Designing a nanobody against a DUF5348 domain from Bacillus

The target is a DUF5348 domain-containing protein from Bacillus; the DUF label marks a protein family whose function is unknown. The sequence used here may be only one domain of the full protein.

Target sequence: MSNEFKQLLDLAKELAPKLQKFSELYEDVERVTSPSELTMEERYQLNVLLRVGEKLDDASYGLNNMVKPVQTSGTLEKNYETGRYEVNGISLSSGYPVEYLSELDKCYIPSRIEHNGDDYYIVALGREEDIDGVRVRIKK

The site combines two kinds of surface. On the helices, E27, E30, D57 and D58 form an acidic patch, with the aromatic Y61 beside it. On the strands and loops lie S93, S94, G95 and Y96, then R112, E114, H115, N116, G117 and R127, a stretch that includes two positive arginines.

The binder is a nanobody of 115 residues, numbered sequentially along the chain shown. All the structures and all the verdicts on binding below were computed by a model, and nothing was measured in a laboratory.

Starting design: QVQLQESGGGLVQAGGSLRLSCAASGSFLRLYTLTWYRQAPGKQREWVATMNIEGEINYASSVEGRFTLSRDNAKNTVYLQMNSLKPEDTAVYYCNLMRYGDEYWGQGTQVTVSS

Co-folded model of the target and the binder:
Amino acid sequence: MSNEFKQLLDLAKELAPKLQKFSELYEDVERVTSPSELTMEERYQLNVLLRVGEKLDDASYGLNNMVKPVQTSGTLEKNYETGRYEVNGISLSSGYPVEYLSELDKCYIPSRIEHNGDDYYIVALGREEDIDGVRVRIKK
Amino acid sequence: QVQLQESGGGLVQAGGSLRLSCAASGSFLRLYTLTWYRQAPGKQREWVATMNIEGEINYASSVEGRFTLSRDNAKNTVYLQMNSLKPEDTAVYYCNLMRYGDEYWGQGTQVTVSS
């Protein structure tokens, strides 16, 4: 690992908790704030923070998830009675985050499960790729 | 804490229509993958339709062309418009939200389609 990579990784770990705090406050502020009670400049600031906040929420998830422990790993198997995929007794549904083992990249790739109308798929693998038997891991 | 309340179910004649609603509180629907499921008596819960976080909508083949999923962000409510209803659409319908592994379910609303 280069010095630059180590520095970036250390900085990412330092940023992760600050982004988590931002994301928690961002949702609370949007929920409880009445724009009619704000000045023009405060309404502008709220509008900017809400737009930026959506992007920072994704970044917060990505950095915090990077350092989370693996809960379980295994091979996806389709349950033909429910039509859903399972790994080690965990049944997955639309939107559920998973990381799949890419044989080409030699590492896990973070993604999520979605449904295309006919079957579930992993977004990063592609809408039409069969995921039965794909090796995955789930983080806490 | 996110809470979901389904409504709009009821008894309807075959060929009729119903509009289901799922209202959320405690967070914003646009941040979630939104899914309707249904469960008929004695059967497993079945996927019906999903709106993903990119806004892409997919339907089960058994309902495509008859059901329409939509969202009203101002009301923080998602709708399932169900047209040309058939007796086999009879089920309890559930709204589901998923975000980053956090999953929330409504209590369900009964839809009964008589022949």
């Amino acid at each position: 690992m280069s010095n630059e990579f180590k520095q970036l990784l250390d900085l990412a770990k330092e940023l992760a908790p600050k982004l988590q705090k931002f994301s928690e406050l961002y949702e609370d502020v949007e929920r409880v704030t009445s724009p009619s009670e704000l000045t023009m400049e405060e309404r502008y600031q709220l509008n900017v923070l809400l737009r930026v906040g959506e992007k920072l929420d994704d970044a917060s998830y990505g950095l915090n998830n990077m350092v989370k422990p693996v809960q379980t790993s295994g091979t996806l198997e389709k349950n033909y009675e429910t039509g859903r995929y399972e790994v080690n007794g965990i049944s997955l549904s639309s939107g559920y985050p998973v990381e799949y083992l890419s044989e080409l990249d030699k590492c896990y790739i973070p993604s999520r499960i979605e449904h295309n109308g006919d079957d579930y798929y992993i977004v990063a693998l592609g809408r039409e790729e069969d995921i039965d038997g794909v090796r995955v891991r789930i983080k806490k | 804490q996110v809470q979901l309340q389904e409504s709009g179910g009821g008894l309807v004649q075959a060929g009729g229509s119903l509009r289901l609603s799922c209202a959320a509180s405690g967070s914003f629907l646009r941040l979630y993958t939104l899914t309707w499921y249904r469960q008929a008596p004695g059967k497993q819960r079945e996927w019906v339709a999903t709106m993903n976080i990119e806004g892409e909508i997919n339907y089960a083949s058994s309902v495509e062309g008859r059901f329409t999923l939509s969202r009203d962000n101002a009301k923080n409510t998602v709708y399932l418009q169900m047209n040309s209803l058939k007796p086999e659409d009879t089920a309890v319908y559930y709204c589901n939200l998923m975000r980053y592994g956090d999953e929330y379910w409504g209590q369900g609303t009964q839809v009964t389609v008589s022949s």

In the starting model, the binder's CDR1 and CDR3 faced the acidic helices, with R30 pairing with E30 and E54 of the target, and R99 with E27 and D57. CDR2 faced the arginines: E54 of the binder paired with R112, and E56 with R127. Each round below introduced three mutations together into the best design so far.

Round 1. The mutations were G to E at position 26, R to M at position 99 and G to S at position 101. Their predicted effect was that binding got much weaker, so the starting design stayed in place. R99 in CDR3 had made salt bridges with the target's E27 and D57. Methionine has no charge, so it could not have replaced them, which may be part of the loss. G26 had no steady contact and G101 only grazed P97. The model could not place this variant reliably, so its new contacts are unknown.

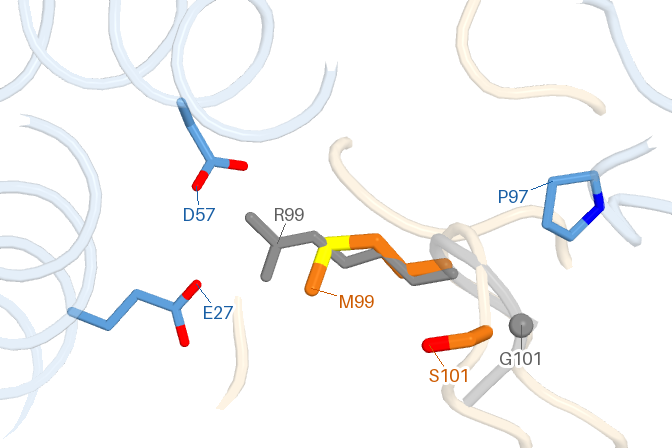
R to M at position 99 and G to S at position 101, laid onto the earlier design's pose, near the target's E27, D57 and P97; the old side chains are gray, the new ones orange and the target's residues blue. Here and below, any dashes link polar atoms that lie close in one sampled model; the description keeps to bonds found in a majority of the models.

Round 2. Next came L to T at position 31, E to F at position 56 and M to F at position 98. Binder with these three: a much weaker predicted hit than the best design so far, which was kept. E56 in CDR2 had paired with the target's R127, and phenylalanine cannot carry that charge, a plausible contributor. M98 in CDR3 had packed against S94, G95 and Y96, while L31 had only light contact with Y26 and E27. With no dependable pose, the model can't say how F98 sat.

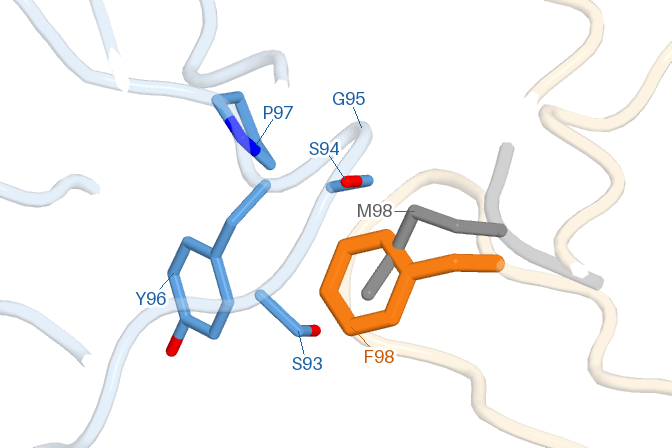
M to F at position 98, near the target's S93, S94, G95, Y96 and P97.

Round 3. This variant carried I to T at position 53, E to Y at position 54 and Y to N at position 59, all in CDR2. It was predicted to underperform the best design so far, which remained unchanged. I53 had packed against the target's R112, and E54 had formed a salt bridge with the same arginine. Tyrosine at 54 is neutral, so losing that charge pairing probably hurt. Y59 had only brushed G117. The new arrangement was too uncertain to read.

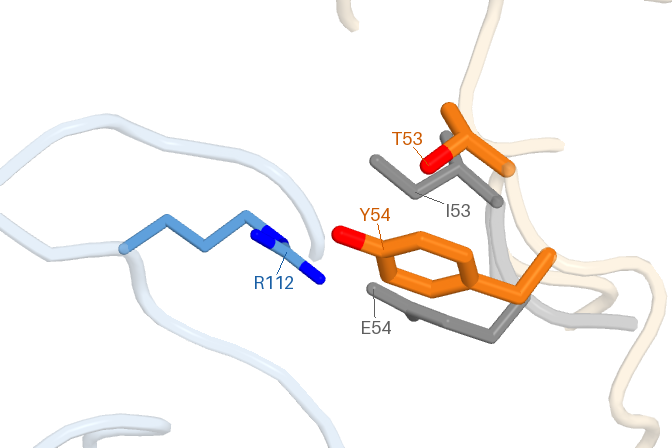
I to T at position 53 and E to Y at position 54, near the target's R112.

Round 4. Here S became H at position 27, T became L at position 33 and E became K at position 56. The variant was, by prediction, a weaker binder than the best design so far, and was not carried forward. T33 in CDR1 had packed on S94 and G95 and hydrogen-bonded to E114; E56 had paired with R127. Lysine at 56 would put a positive charge where a negative one had faced an arginine, which likely counted against it. S27 had touched E27 of the target only lightly. No trustworthy placement emerged for the variant.

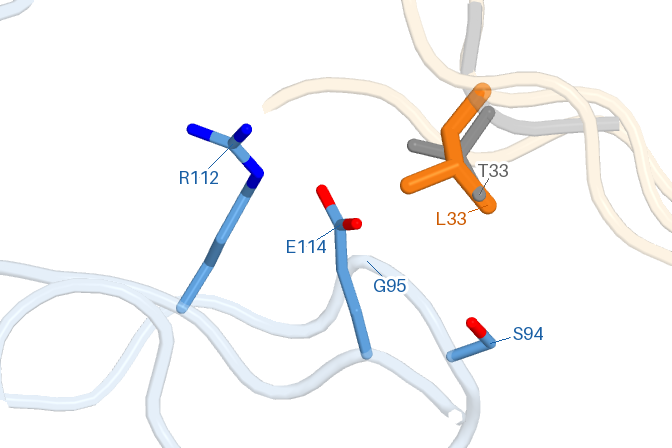
T to L at position 33, near the target's S94, G95, R112 and E114.

Round 5. The mutations were E to Y at position 56, Y to P at position 59 and Y to N at position 100. Binding was predicted to get much weaker, and the starting design was still the one to build on. Y100 in CDR3 had hydrogen-bonded to the target's D57 and D58 and packed on Y61. Asparagine is smaller and not aromatic, so it probably offered less to that surface. The E56 pairing with R127 was also removed, and Y59 had made only slight contact with G117. The pose was unresolved, so the three effects can't be separated.

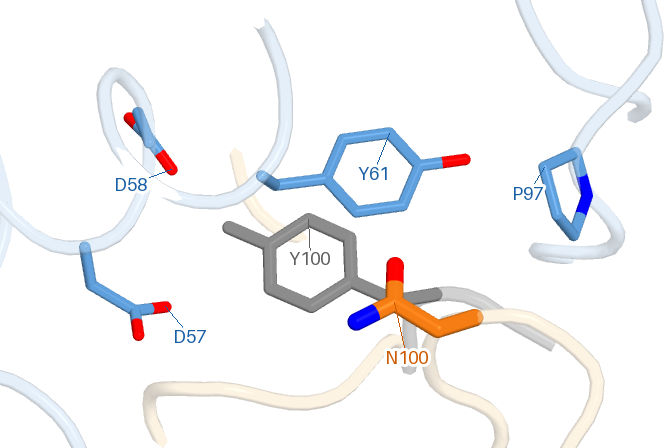
Y to N at position 100, near the target's D57, D58, Y61 and P97.

Round 6. This time L became K at position 29, I became Y at position 53 and Y became R at position 100. Binder with this trio: a stronger predicted hit than the best design so far, so all three were carried forward. R100 gained salt bridges with D57 and D58 and still packed on Y61; a positive side chain suits that acidic pair. Y53 kept the packing on R112, and K29 lightly touched E30. Elsewhere, R30 now paired with E27 and N52 packed on E114, while F28, Q44 and R99 each lost a contact. The three mutations came together, so none can claim the gain.

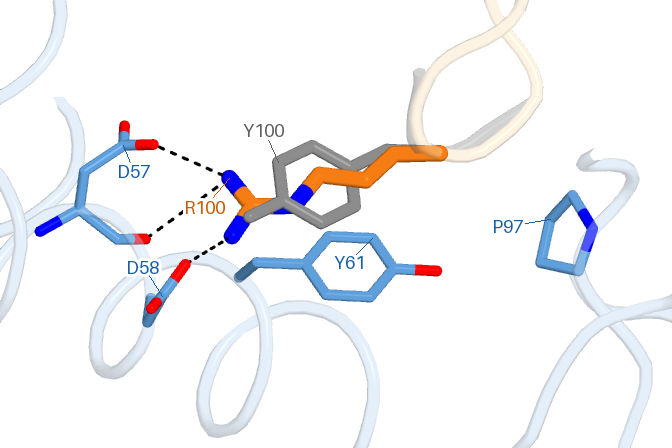
Y to R at position 100, near the target's D57, D58, Y61 and P97.

Round 7. On that new background, Y became F at position 59, R became Q at position 99 and R became K at position 100. The variant was predicted to underperform the best design so far, which was retained. K100 kept the salt bridges with D57 and D58 and the packing on Y61, and F59 still grazed G117. Q99, being neutral, lost R99's salt bridge with D57, a likely cause of the drop. K29 picked up a salt bridge with D57, but R30 lost its own with E27.

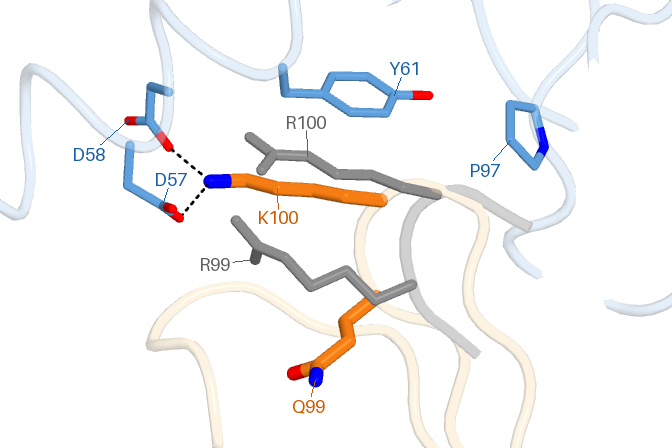
R to Q at position 99 and R to K at position 100, near the target's D57, D58, Y61 and P97.

Round 8. R to K at position 30, L to M at position 34 and N to D at position 58 were tried next. The variant was, by prediction, no different from the best design so far, and it was not adopted. D58 in CDR2 exchanged N58's hydrogen bonds, to R127 and to the backbone of H115, for a salt bridge with R127, and still packed on N116. K30 lost R30's contacts with E27. Position 34 had no steady contact before or after. One plausible reading is that the new charge pairing offset the lost one.

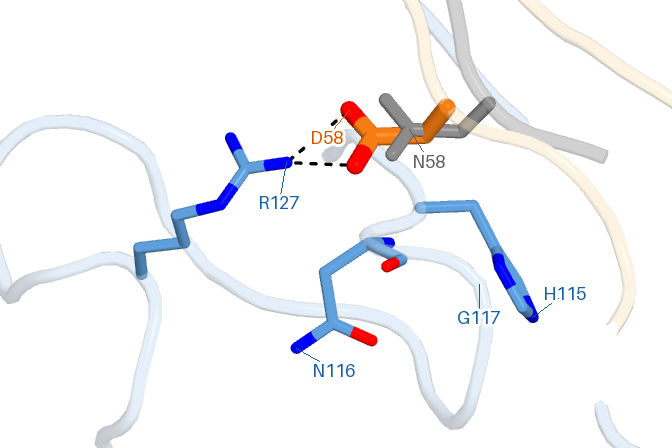
N to D at position 58, near the target's H115, N116, G117 and R127.

Round 9. The mutations at 30 and 58 returned, R to K and N to D, now joined by T to S at position 50. With all three in place, binding was predicted to get stronger, and they were carried forward. K30 this time held both the packing and the salt bridge with E27, and D58 again paired with R127. At position 50, light contact with S94 and E114 gave way to light contact with H115. Keeping both charge pairings may explain the gain. It can't be pinned on S50, because the previous variant also differed at position 34.

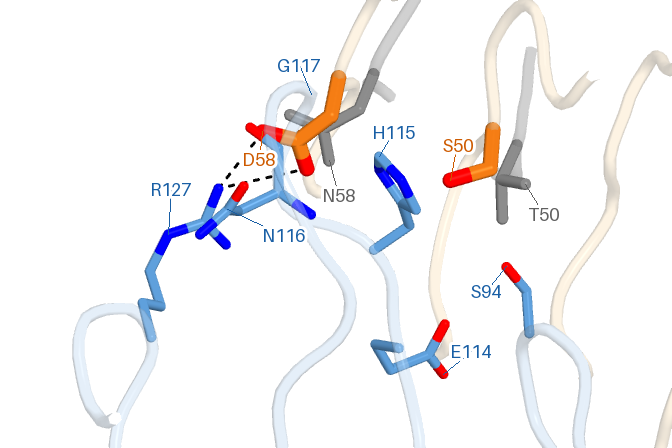
T to S at position 50 and N to D at position 58, near the target's S94, E114, H115, N116, G117 and R127.

Round 10. T to F at position 35, Y to Q at position 53 and E to R at position 103 followed. Binder with these changes: a much weaker predicted hit than the best design so far, which stood. Y53 had packed on R112, E103 in CDR3 had hydrogen-bonded to S93, and T35 had lightly touched S94. Glutamine lacks tyrosine's aromatic ring, so the packing on R112 probably suffered. The model gave no clear pose to confirm it.

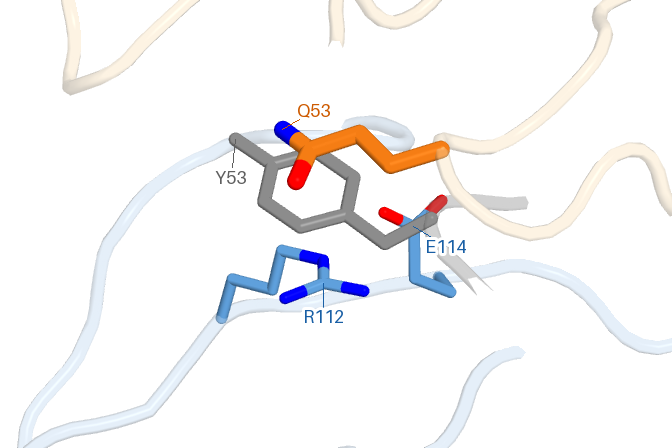
Y to Q at position 53, near the target's R112 and E114.

Round 11. K became R at position 29, D became E at position 58 and E became Y at position 103. The variant was predicted to underperform the best design so far and was dropped. The first two mutations preserved both charge and contacts: R29 still paired with E30, and E58 still paired with R127 and packed on N116. Y103, however, lost the hydrogen bond to S93, the one listed contact that disappeared and so a reasonable suspect.

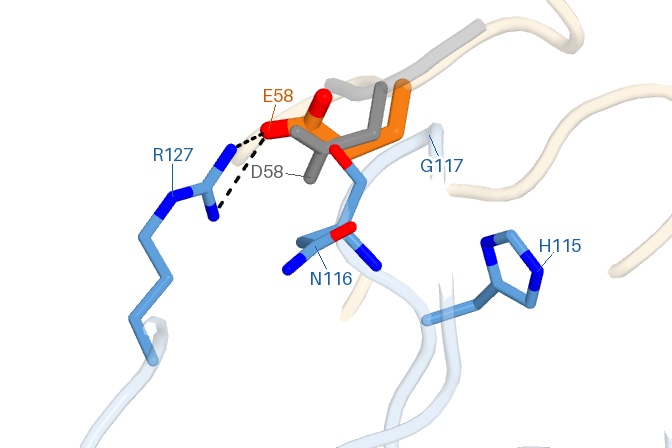
D to E at position 58, near the target's H115, N116, G117 and R127.

Round 12. S went back to T at position 50, E became K at position 56 and D became H at position 58. This was, by prediction, a much weaker binder than the best design so far, which held its place. K56 made no steady contact, and H58 kept the packing on N116 and hydrogen-bonded to its backbone, but both salt bridges with R127 were gone. Removing two negative charges beside an arginine probably hurt. T50 touched S94 and E114 lightly, while N52 lost its packing on E114 and M98 its packing on S94.

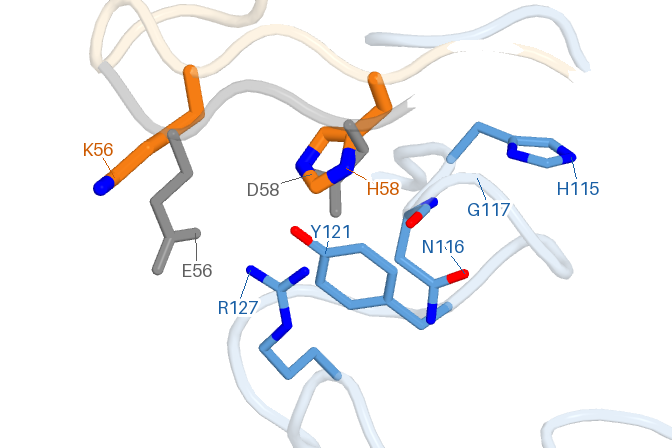
E to K at position 56 and D to H at position 58, near the target's H115, N116, G117, Y121 and R127.

Round 13. The mutations were K to L at position 29, N to I at position 52 and Y to F at position 53. The predicted effect was that binding got neither stronger nor weaker, and the best design so far was kept. L29 lost the salt bridge with E30, and K30 lost its contacts with E27. I52 still packed on E114, while F53 only lightly touched R112. The contacts alone don't explain why so many losses cost so little.

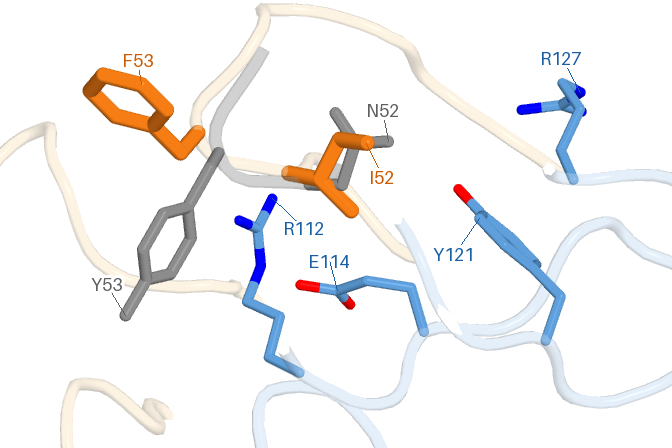
N to I at position 52 and Y to F at position 53, near the target's R112, E114, Y121 and R127.

Round 14. In CDR3, R became F at position 100, G became E at position 101 and E became S at position 103. Binder with all three: a much weaker predicted hit than the best design so far, so none was kept. R100 had paired with D57 and D58 and packed on Y61. Phenylalanine is aromatic but uncharged, so it could not have kept the salt bridges. G101 had barely met P97, and E103 had hydrogen-bonded to S93. The variant's own pose was not reliable enough to interpret.

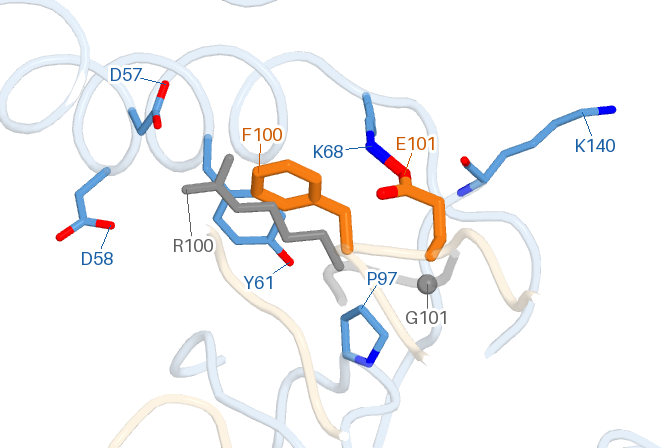
R to F at position 100 and G to E at position 101, near the target's D57, D58, Y61, K68, P97 and K140.

Round 15. T became L at position 35, E became Y at position 56 and D became E at position 58. The variant was predicted to underperform the best design so far by a wide margin and was set aside. E56 had paired with R127, and neutral tyrosine could not do the same, a probable part of the loss. Glutamate at 58 at least retained the negative charge, and T35 had made only light contact with S94. Once more, the model settled on no convincing placement.

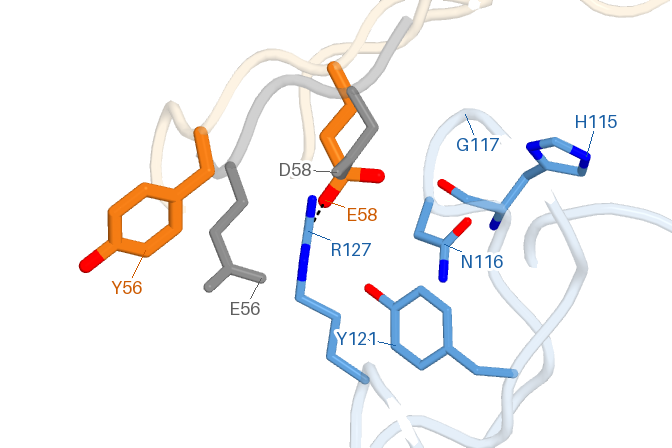
E to Y at position 56 and D to E at position 58, near the target's H115, N116, G117, Y121 and R127.

Round 16. T to S at position 33, Y to T at position 53 and M to I at position 98 were combined. The variant was, by prediction, a much weaker binder than the best design so far, which was left unchanged. S33 kept the hydrogen bond to E114 but lost T33's packing on S94, G95 and E114, perhaps because serine is smaller. T53 still packed on R112 and added a hydrogen bond, and I98 packed on S93, G95 and Y96. K30 lost its contacts with E27.

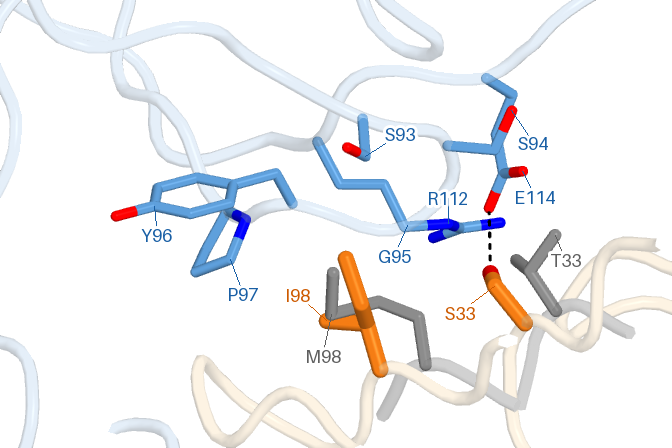
T to S at position 33, Y to T at position 53 and M to I at position 98, near the target's S93, S94, G95, Y96, P97, R112 and E114.

The overall best was therefore the design from round 9. It differs from the start by K29, K30, S50, Y53, D58 and R100, and was predicted to bind far better, though confidence in its modelled interface is only moderate.

Final design: QVQLQESGGGLVQAGGSLRLSCAASGSFKKLYTLTWYRQAPGKQREWVASMNYEGEIDYASSVEGRFTLSRDNAKNTVYLQMNSLKPEDTAVYYCNLMRRGDEYWGQGTQVTVSS

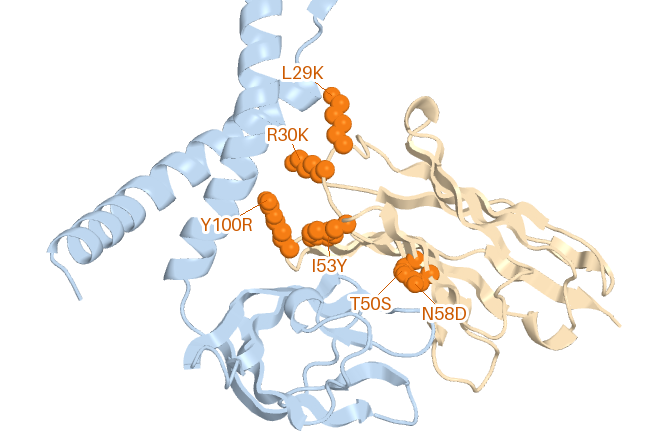
The whole final complex, with the target in pale blue, the binder in pale orange and the side chains that differ from the start as orange spheres.

What does this target want from a binder? Above all, the predictions favor matching charge to each half of the site. Against the acidic helices they favor positive side chains: arginine at 99 and 100, with lysines at 29 and 30 in support. Position 100 is the best sampled of these. Arginine arrived there with a predicted gain, while asparagine and phenylalanine came with large losses; lysine kept the contacts but was tested alongside the loss of R99. The lysine at 29 looks less critical, since leucine there came with no overall change.

Against R112 and R127 the predictions favor negative side chains: glutamate at 54 and 56, and aspartate at 58. Every replacement tried at 56, whether aromatic or lysine, came in a variant predicted to be weaker. Glutamate at 58 kept the contacts of aspartate in the one variant with a readable pose, but never appeared in an improved design.

Between these charged areas, the predictions favor keeping threonine at 33, methionine at 98 and glutamate at 103, since every substitution there accompanied a predicted loss. Position 53 seems to suit an aromatic side chain over R112: tyrosine came with a gain and phenylalanine with no change, while threonine and glutamine appeared only in variants predicted to be weaker.

The things to avoid are neutral or positive residues facing the arginines, and the loss of positive charge facing the acidic patch. One untested concern remains: the binder's R45 sits close to the target's R84, and two like charges may repel. Because mutations always came in threes, these are leanings for each position, not proofs.